Q: The target is a flavodoxin-like fold domain-containing protein from the Terrabacteria group.

Target sequence: MTTTVLVFHPDISTSRVNAALAKAAEATTGVEVRDLYKLYPDFTIDIGTEQKTLEAADRIVFQFPMYWYSTPPLLKKWQDDVLTYGWAYGSTGKALNGKELGIAVSPGSPGEKYQRDGSYHYTVTELLRPLQAVSNLIGTRYVTPFITAGSMSLGTDDLTAQAAAYQTWLTSELGTVGELE

Starting antibody Fv, numbered sequentially along each chain: VH: QVQLVQSGGEVKKPGASVKVSCKASGYTFTNHDISWVRQAPGQGLEWMGWIDPNSGNTNYEQKFQGRVTMTTDTSTGTAYMELRSLTSDDTAVYYCAREEVDSDAPYKIRAMGVWGQGTTVTVSS VL: DIQLTQSPDSLAVSLGERATINCKSSQSLDDDRYGISDLAWYQQKPGQPPKLLIYWGSIRASGVPDRFSGSGSGTDFTLTISSLQAEDVAVYYCQQYEDDTLTFGGGTKVDIK

Predicted complex (target, then binder):
Amino acid sequence: MTTTVLVFHPDISTSRVNAALAKAAEATTGVEVRDLYKLYPDFTIDIGTEQKTLEAADRIVFQFPMYWYSTPPLLKKWQDDVLTYGWAYGSTGKALNGKELGIAVSPGSPGEKYQRDGSYHYTVTELLRPLQAVSNLIGTRYVTPFITAGSMSLGTDDLTAQAAAYQTWLTSELGTVGELE
Amino acid sequence: QVQLVQSGGEVKKPGASVKVSCKASGYTFTNHDISWVRQAPGQGLEWMGWIDPNSGNTNYEQKFQGRVTMTTDTSTGTAYMELRSLTSDDTAVYYCAREEVDSDAPYKIRAMGVWGQGTTVTVSS
Amino acid sequence: DIQLTQSPDSLAVSLGERATINCKSSQSLDDDRYGISDLAWYQQKPGQPPKLLIYWGSIRASGVPDRFSGSGSGTDFTLTISSLQAEDVAVYYCQQYEDDTLTFGGGTKVDIK
């Protein structure tokens, strides 16, 4: 199994959590890591290169910090540009059928904030629903997300443990998430 | 390597002004605010103000309001601090410091992880 | 302005023993949304600029040895050196940044007993 991690972090050089996760991914056999903001700092995406990269992968992973309950903007731009009609969707668009889509997201606030009875009212899984909808449209299997909540307060020992768990998540067989929970 | 290199030490008379430079290298200058901190001989640390190189916005400690001007030159990656109407109480080591950024969240850190070597300003009659 | 009071003013600790430095703020430094505090700790050796040890109350800065830890919340914060080394002889400062104005504590001198 080949896993390709697409990191959508605006400046990984000043990241504590996303940098540690990306480093652990780079150290994992069968995992390729691409830093999309470094490749496309001007938001001009090489569609052909991205499509070829996805075709070679069995598991596609979007890794990003959660900004405003959502993704950094380049991930949206990448989806708009790369997931073309007739390639990713439409009656002939089957290039990604049967591949896996995984989300590795790091929300800044503690996990208890992201509960229906918590102060943010929505779970992280619920906030990721638009990406699950994209997964359904392009025919990928949407695997259980890798969630690193409380990323702003996560201590060094806990971050080390999370990075090790990430390596396992990147290479293990994973279950799916129900469309309505 | 991330570095802040300051201008050399100065001896000034009371009533004069001093302008200390701080040349940044090894990072994107406009991504980090710069704080200025001074330390009188045998004393603790005293924050003077910060500047956002992206906007030019400043925030000065009240004690220095009206006497201090902080500026940047983004084309050279250099920060400046000018202190006017010097007295002997202004004798100190003056530091520039780069404020930290942790870009995993949109939350500002005003802790200073990279410091210049310091500039000694001596004010004597 | 938020006032920071460090205690003790000086501390003598045997090599390999625990050193504990306290910082008390005149008002809460917590941001409950993120589970962090706007409090940093610095080490300063004679003739050197300060070195950042801890930010957000408890996060160790890059390259800082594991023996340094920050704890506390609200108005009461602690820097702990779990096993004092000879190179840890220095003055230690807390600093707050809650209101975009910055205040330092008065400092705590740590020596070997």

A: All structures and binding effects here are computed estimates, which only experiments could confirm.

Q: What does heavy-chain P106K do?

A: Predicted affinity rises, and this mutant becomes the incumbent. The proline in CDR-H3 makes no steady contact, whereas lysine rests against target Y67, plausibly because its long aliphatic stem suits an aromatic ring. Heavy-chain S103 also engages target T14 more closely. The gain comes even though S103 loses a hydrogen bond to target H9 and heavy-chain D102 loses its salt bridge with target R16.

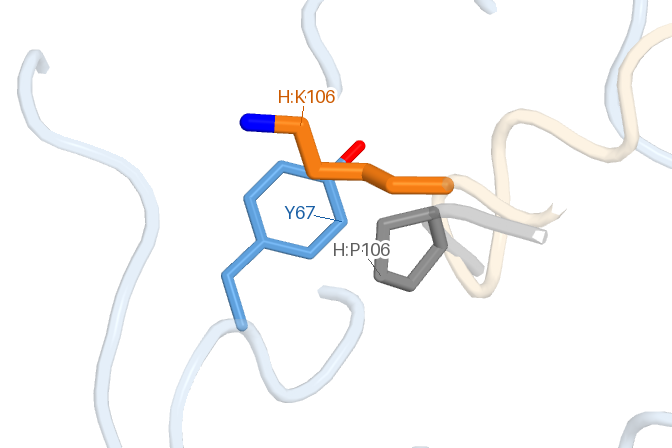
Heavy-chain P106K beside target Y67, with the old side chain gray, the new one orange and target residues blue. In every panel, a dashed line is a polar contact in that particular model; only those that persist from model to model count as bonds in the text.

Q: What about heavy-chain D104E + light-chain R33F?

A: The pair is predicted to be severely damaging, and no reliable pose emerges. Heavy-chain D104 normally hydrogen-bonds to target H9, S15 and N18 and to the backbone of R16, V17 and N18. Glutamate keeps the charge but may be too long for that niche. Light-chain R33, whose backbone bonds to target S109, changes too, so the blame cannot be assigned.

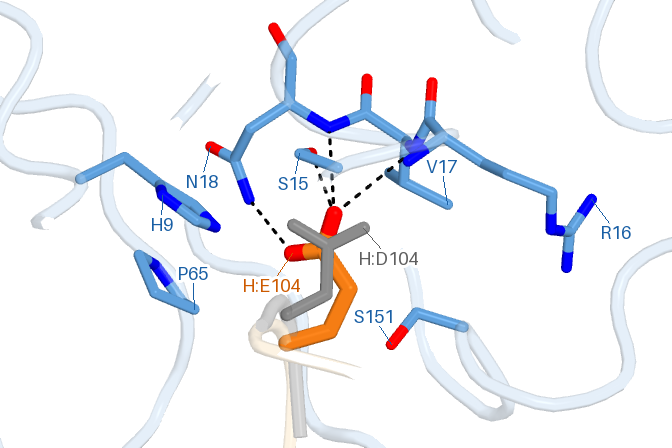
Heavy-chain D104E with target H9, S15, R16, V17 and N18.

Q: And heavy-chain D102M + light-chain Y55F?

A: This mutant is expected to be a weaker binder. Heavy-chain D102 only grazes target T14 and M152, while methionine packs against S15 and R16. The light-chain framework residue at 55 loses its faint contact with target R16. Removing an acid and a hydroxyl near an arginine may cost more than the packing returns.

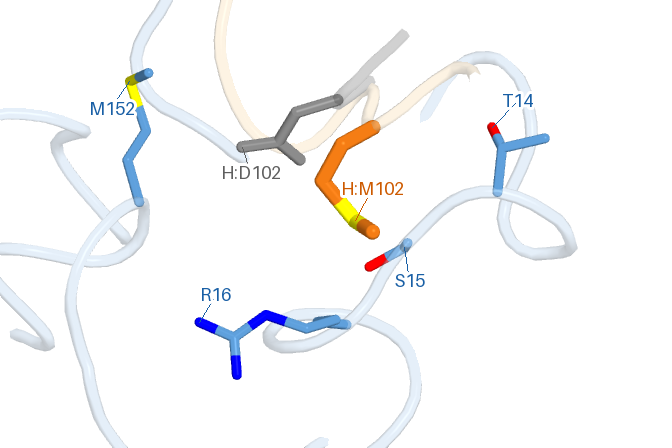
Heavy-chain D102M among target T14, S15, R16 and M152.

Q: How does heavy-chain V101H + D104I fare?

A: It is computed to be highly unfavorable, with no dependable placement on the target. Heavy-chain V101 merely brushes target T14, but isoleucine at 104 cannot make any of the aspartate's side-chain hydrogen bonds. That is the likelier cause, though the histidine may contribute.

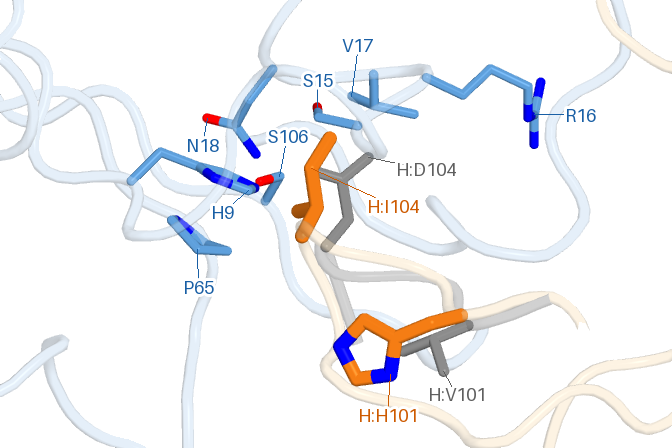
Heavy-chain V101H + D104I laid onto the earlier design's pose, near target H9 and S15 through N18.

Q: What happens with heavy-chain S103Y + light-chain I59E?

A: Predicted affinity falls sharply. The small heavy-chain serine hydrogen-bonds to the backbone of target D11, T14 and S15 and to the T14 side chain. Tyrosine trades these for packing on target P10 and D11, keeping only the backbone bond to Y67. Light-chain E59, in CDR-L2, adds a salt bridge with target R16, which apparently cannot compensate, although neither mutation appears alone.

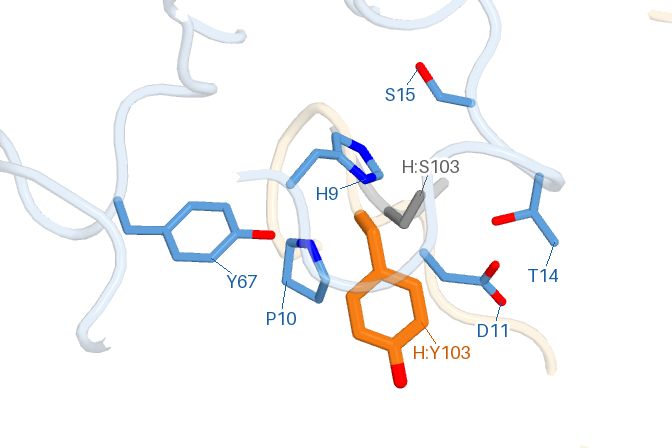
Heavy-chain S103Y with target H9, P10, D11, T14, S15 and Y67.

Q: What is the effect of heavy-chain N31Y?

A: It is predicted to be harmless but no real help, so the incumbent stays. This CDR-H1 asparagine has no steady contact, and even tyrosine only just reaches target D11, suggesting a peripheral position.

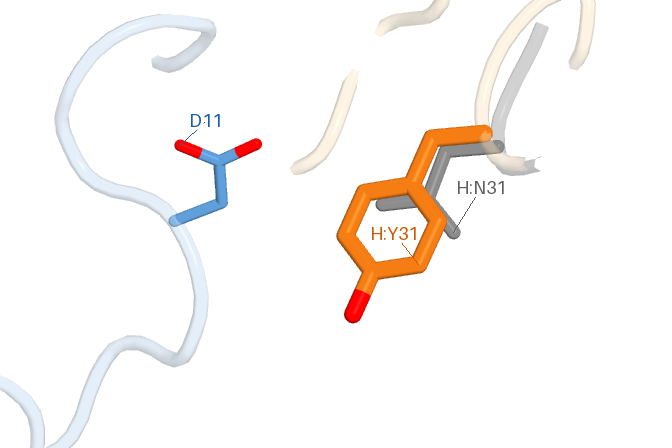
Heavy-chain N31Y near target D11.

Q: And light-chain Y34F?

A: The mutation is predicted to be tolerated, with essentially no change, and is not adopted here. The CDR-L1 tyrosine lies against target S109 and M152, and phenylalanine retains the M152 contact. The hydroxyl seems dispensable.

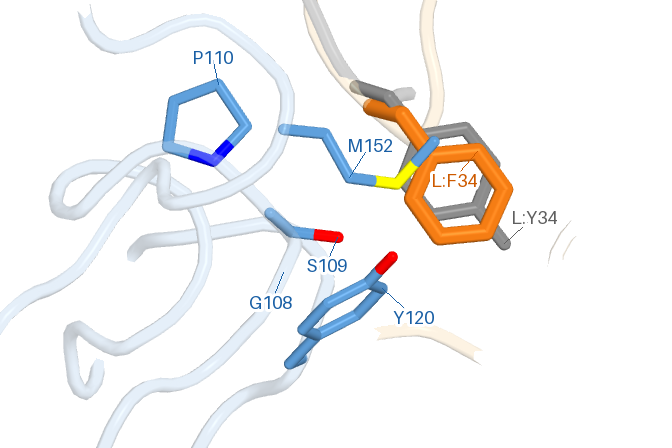
Light-chain Y34F with target S109, P110 and M152.

Q: What about light-chain R33E + Y34F?

A: This mutant is expected to be a much stronger binder and takes over as the incumbent. Light-chain E33 preserves the backbone bond to target S109 and adds a hydrogen bond to target Y120. An acid may also suit the neighborhood of target K113 better than arginine does. Light-chain F34 still packs on target M152, and heavy-chain S103 gains packing on target D11. Since Y34F alone is neutral, the glutamate probably drives the gain.

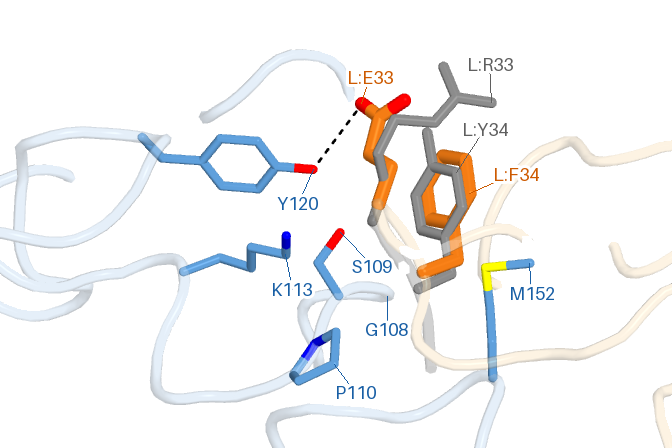
Light-chain R33E + Y34F with target S109, K113, Y120 and M152.

Q: How does light-chain F34L compare?

A: It is computed to be unfavorable. Leucine packs on target M152 just as phenylalanine does, so the contacts alone do not explain the drop. A flat aromatic face may fit the methionine better than a branched side chain.

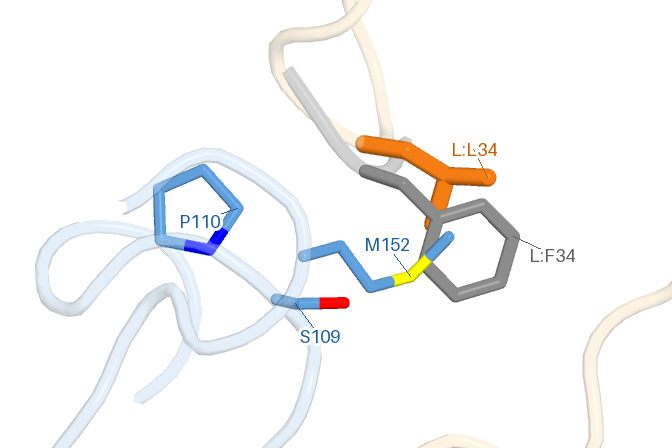
Light-chain F34L with target S109, P110 and M152.

Q: What follows from heavy-chain D104Y + light-chain I59V?

A: The combination is predicted to be very harmful, and the binding pose becomes uncertain. Tyrosine is uncharged and probably too bulky for the aspartate's niche, while valine shortens a light-chain residue that leans on target R16. Every replacement of heavy-chain D104 so far leaves the pose in doubt, though always alongside another mutation.

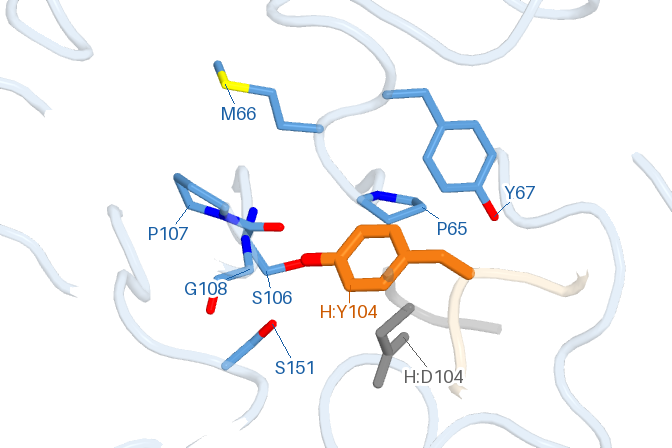
Heavy-chain D104Y laid onto the earlier design's pose, near target P65, M66, Y67 and S151.

Q: And heavy-chain D102H + light-chain E33R?

A: Predicted affinity falls steeply, with no trustworthy pose. Restoring the light-chain arginine removes the glutamate that bonds to target Y120. However, the earlier Y34F mutant has that same arginine and holds its pose. It differs from this one only at heavy-chain 102, so histidine there also appears disruptive, despite the aspartate's faint contacts.

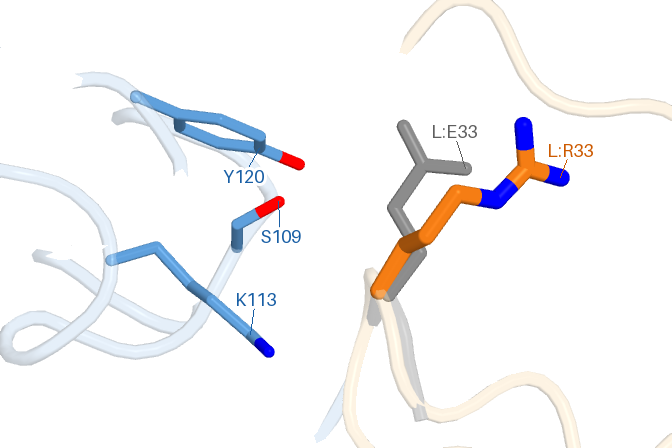
Light-chain E33R with target S109, K113 and Y120.

Q: What does light-chain D32Y do?

A: It is predicted to be damaging. Both residues make only marginal contact with target K113, and heavy-chain S103 loses its packing on target D11. Losing a negative charge near the lysine could matter, but the contacts offer little explanation.

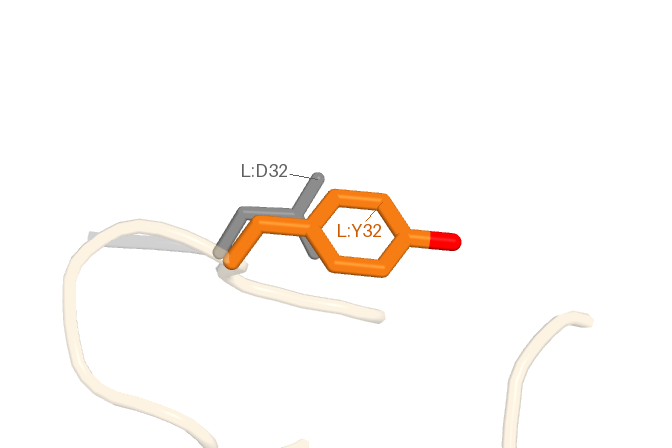
Light-chain D32Y, with no target residue close enough to be drawn.

Q: How about light-chain F34G?

A: A weaker binder is expected. Without a side chain, packing on target M152 gives way to glancing contacts with G108, P110 and M152, and heavy-chain S103 again loses its packing on target D11. Together with the leucine and tyrosine results, this suggests a preference for an aromatic ring.

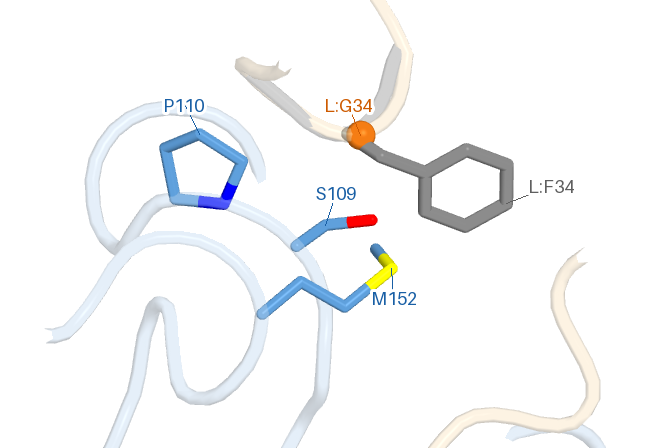
Light-chain F34G with target S109, P110 and M152.

Q: And light-chain E33M?

A: It is computed to be strongly unfavorable. Methionine has a similar reach and keeps the backbone bond to target S109, but the hydrogen bond to Y120 disappears, as does the packing of heavy-chain S103 on target D11. Light-chain D32 gains a salt bridge with target K113, which is not enough. This single mutation points to the carboxylate as the valuable feature at 33.

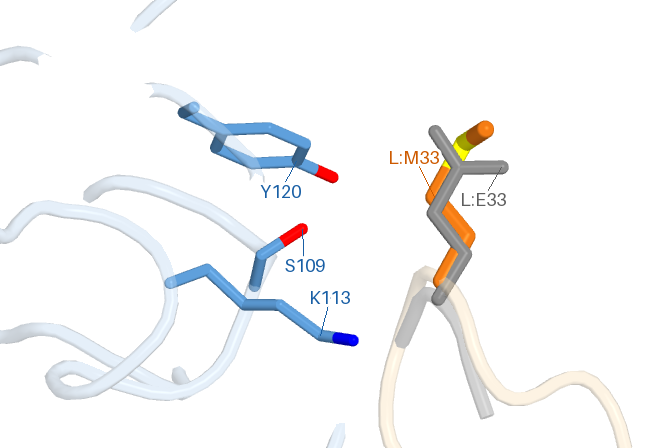
Light-chain E33M with target S109, K113 and Y120.

Q: What comes of heavy-chain D102N + light-chain R60K?

A: Predicted affinity falls. Both positions remain at the fringe, heavy-chain N102 skimming target T14 and R16, and light-chain K60 skimming T156. Heavy-chain S103 regains a bond to target H9 but loses its packing on D11 and its bond to the S15 backbone. The mutations may unsettle that loop, though their effects cannot be separated.

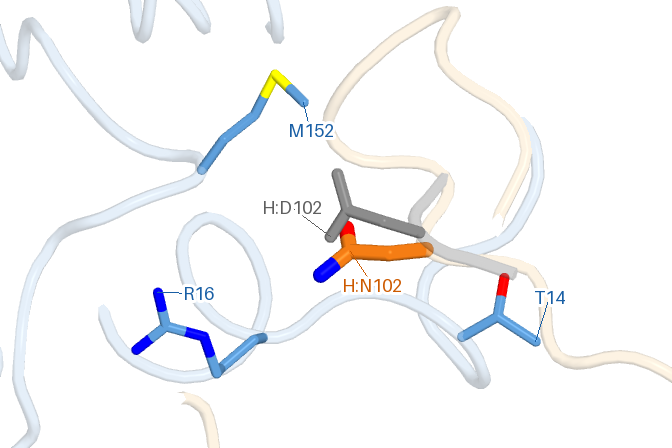
Heavy-chain D102N with target T14, R16 and M152.

Q: Which design is best overall?

A: The incumbent carrying heavy-chain P106K and light-chain R33E + Y34F. It is expected to bind much more strongly than the start, and its modelled interface is moderately confident.

Final sequence: VH: QVQLVQSGGEVKKPGASVKVSCKASGYTFTNHDISWVRQAPGQGLEWMGWIDPNSGNTNYEQKFQGRVTMTTDTSTGTAYMELRSLTSDDTAVYYCAREEVDSDAKYKIRAMGVWGQGTTVTVSS VL: DIQLTQSPDSLAVSLGERATINCKSSQSLDDDEFGISDLAWYQQKPGQPPKLLIYWGSIRASGVPDRFSGSGSGTDFTLTISSLQAEDVAVYYCQQYEDDTLTFGGGTKVDIK

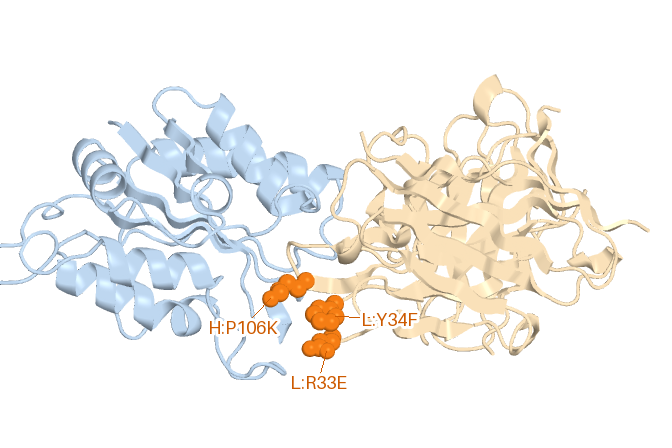
The whole final complex, with the target pale blue, the binder pale orange and side chains that differ from the start as orange spheres.

Q: What does this target want from a binder?

A: The predictions favor a short polar tip on CDR-H3: serine at heavy-chain 103 for target D11, T14 and S15, and aspartate at 104 for target H9 and S15 through N18. They prefer lysine to proline at heavy-chain 106, against target Y67, and glutamate at light-chain 33, bonding to target Y120.

Target M152 is the hydrophobic center, surrounded by heavy-chain A105 and Y107 and light-chain F34, I36 and W56. Of these only 34 is varied, and it does best with an aromatic ring.

The predictions argue against leucine or glycine at light-chain 34 and against giving up the acids at light-chain 32 and 33. On evidence from paired mutations, they also discourage larger residues at heavy-chain 103 and 104 and replacing heavy-chain D102. Extra packing or a salt bridge at target R16 does not rescue any mutant that gains it.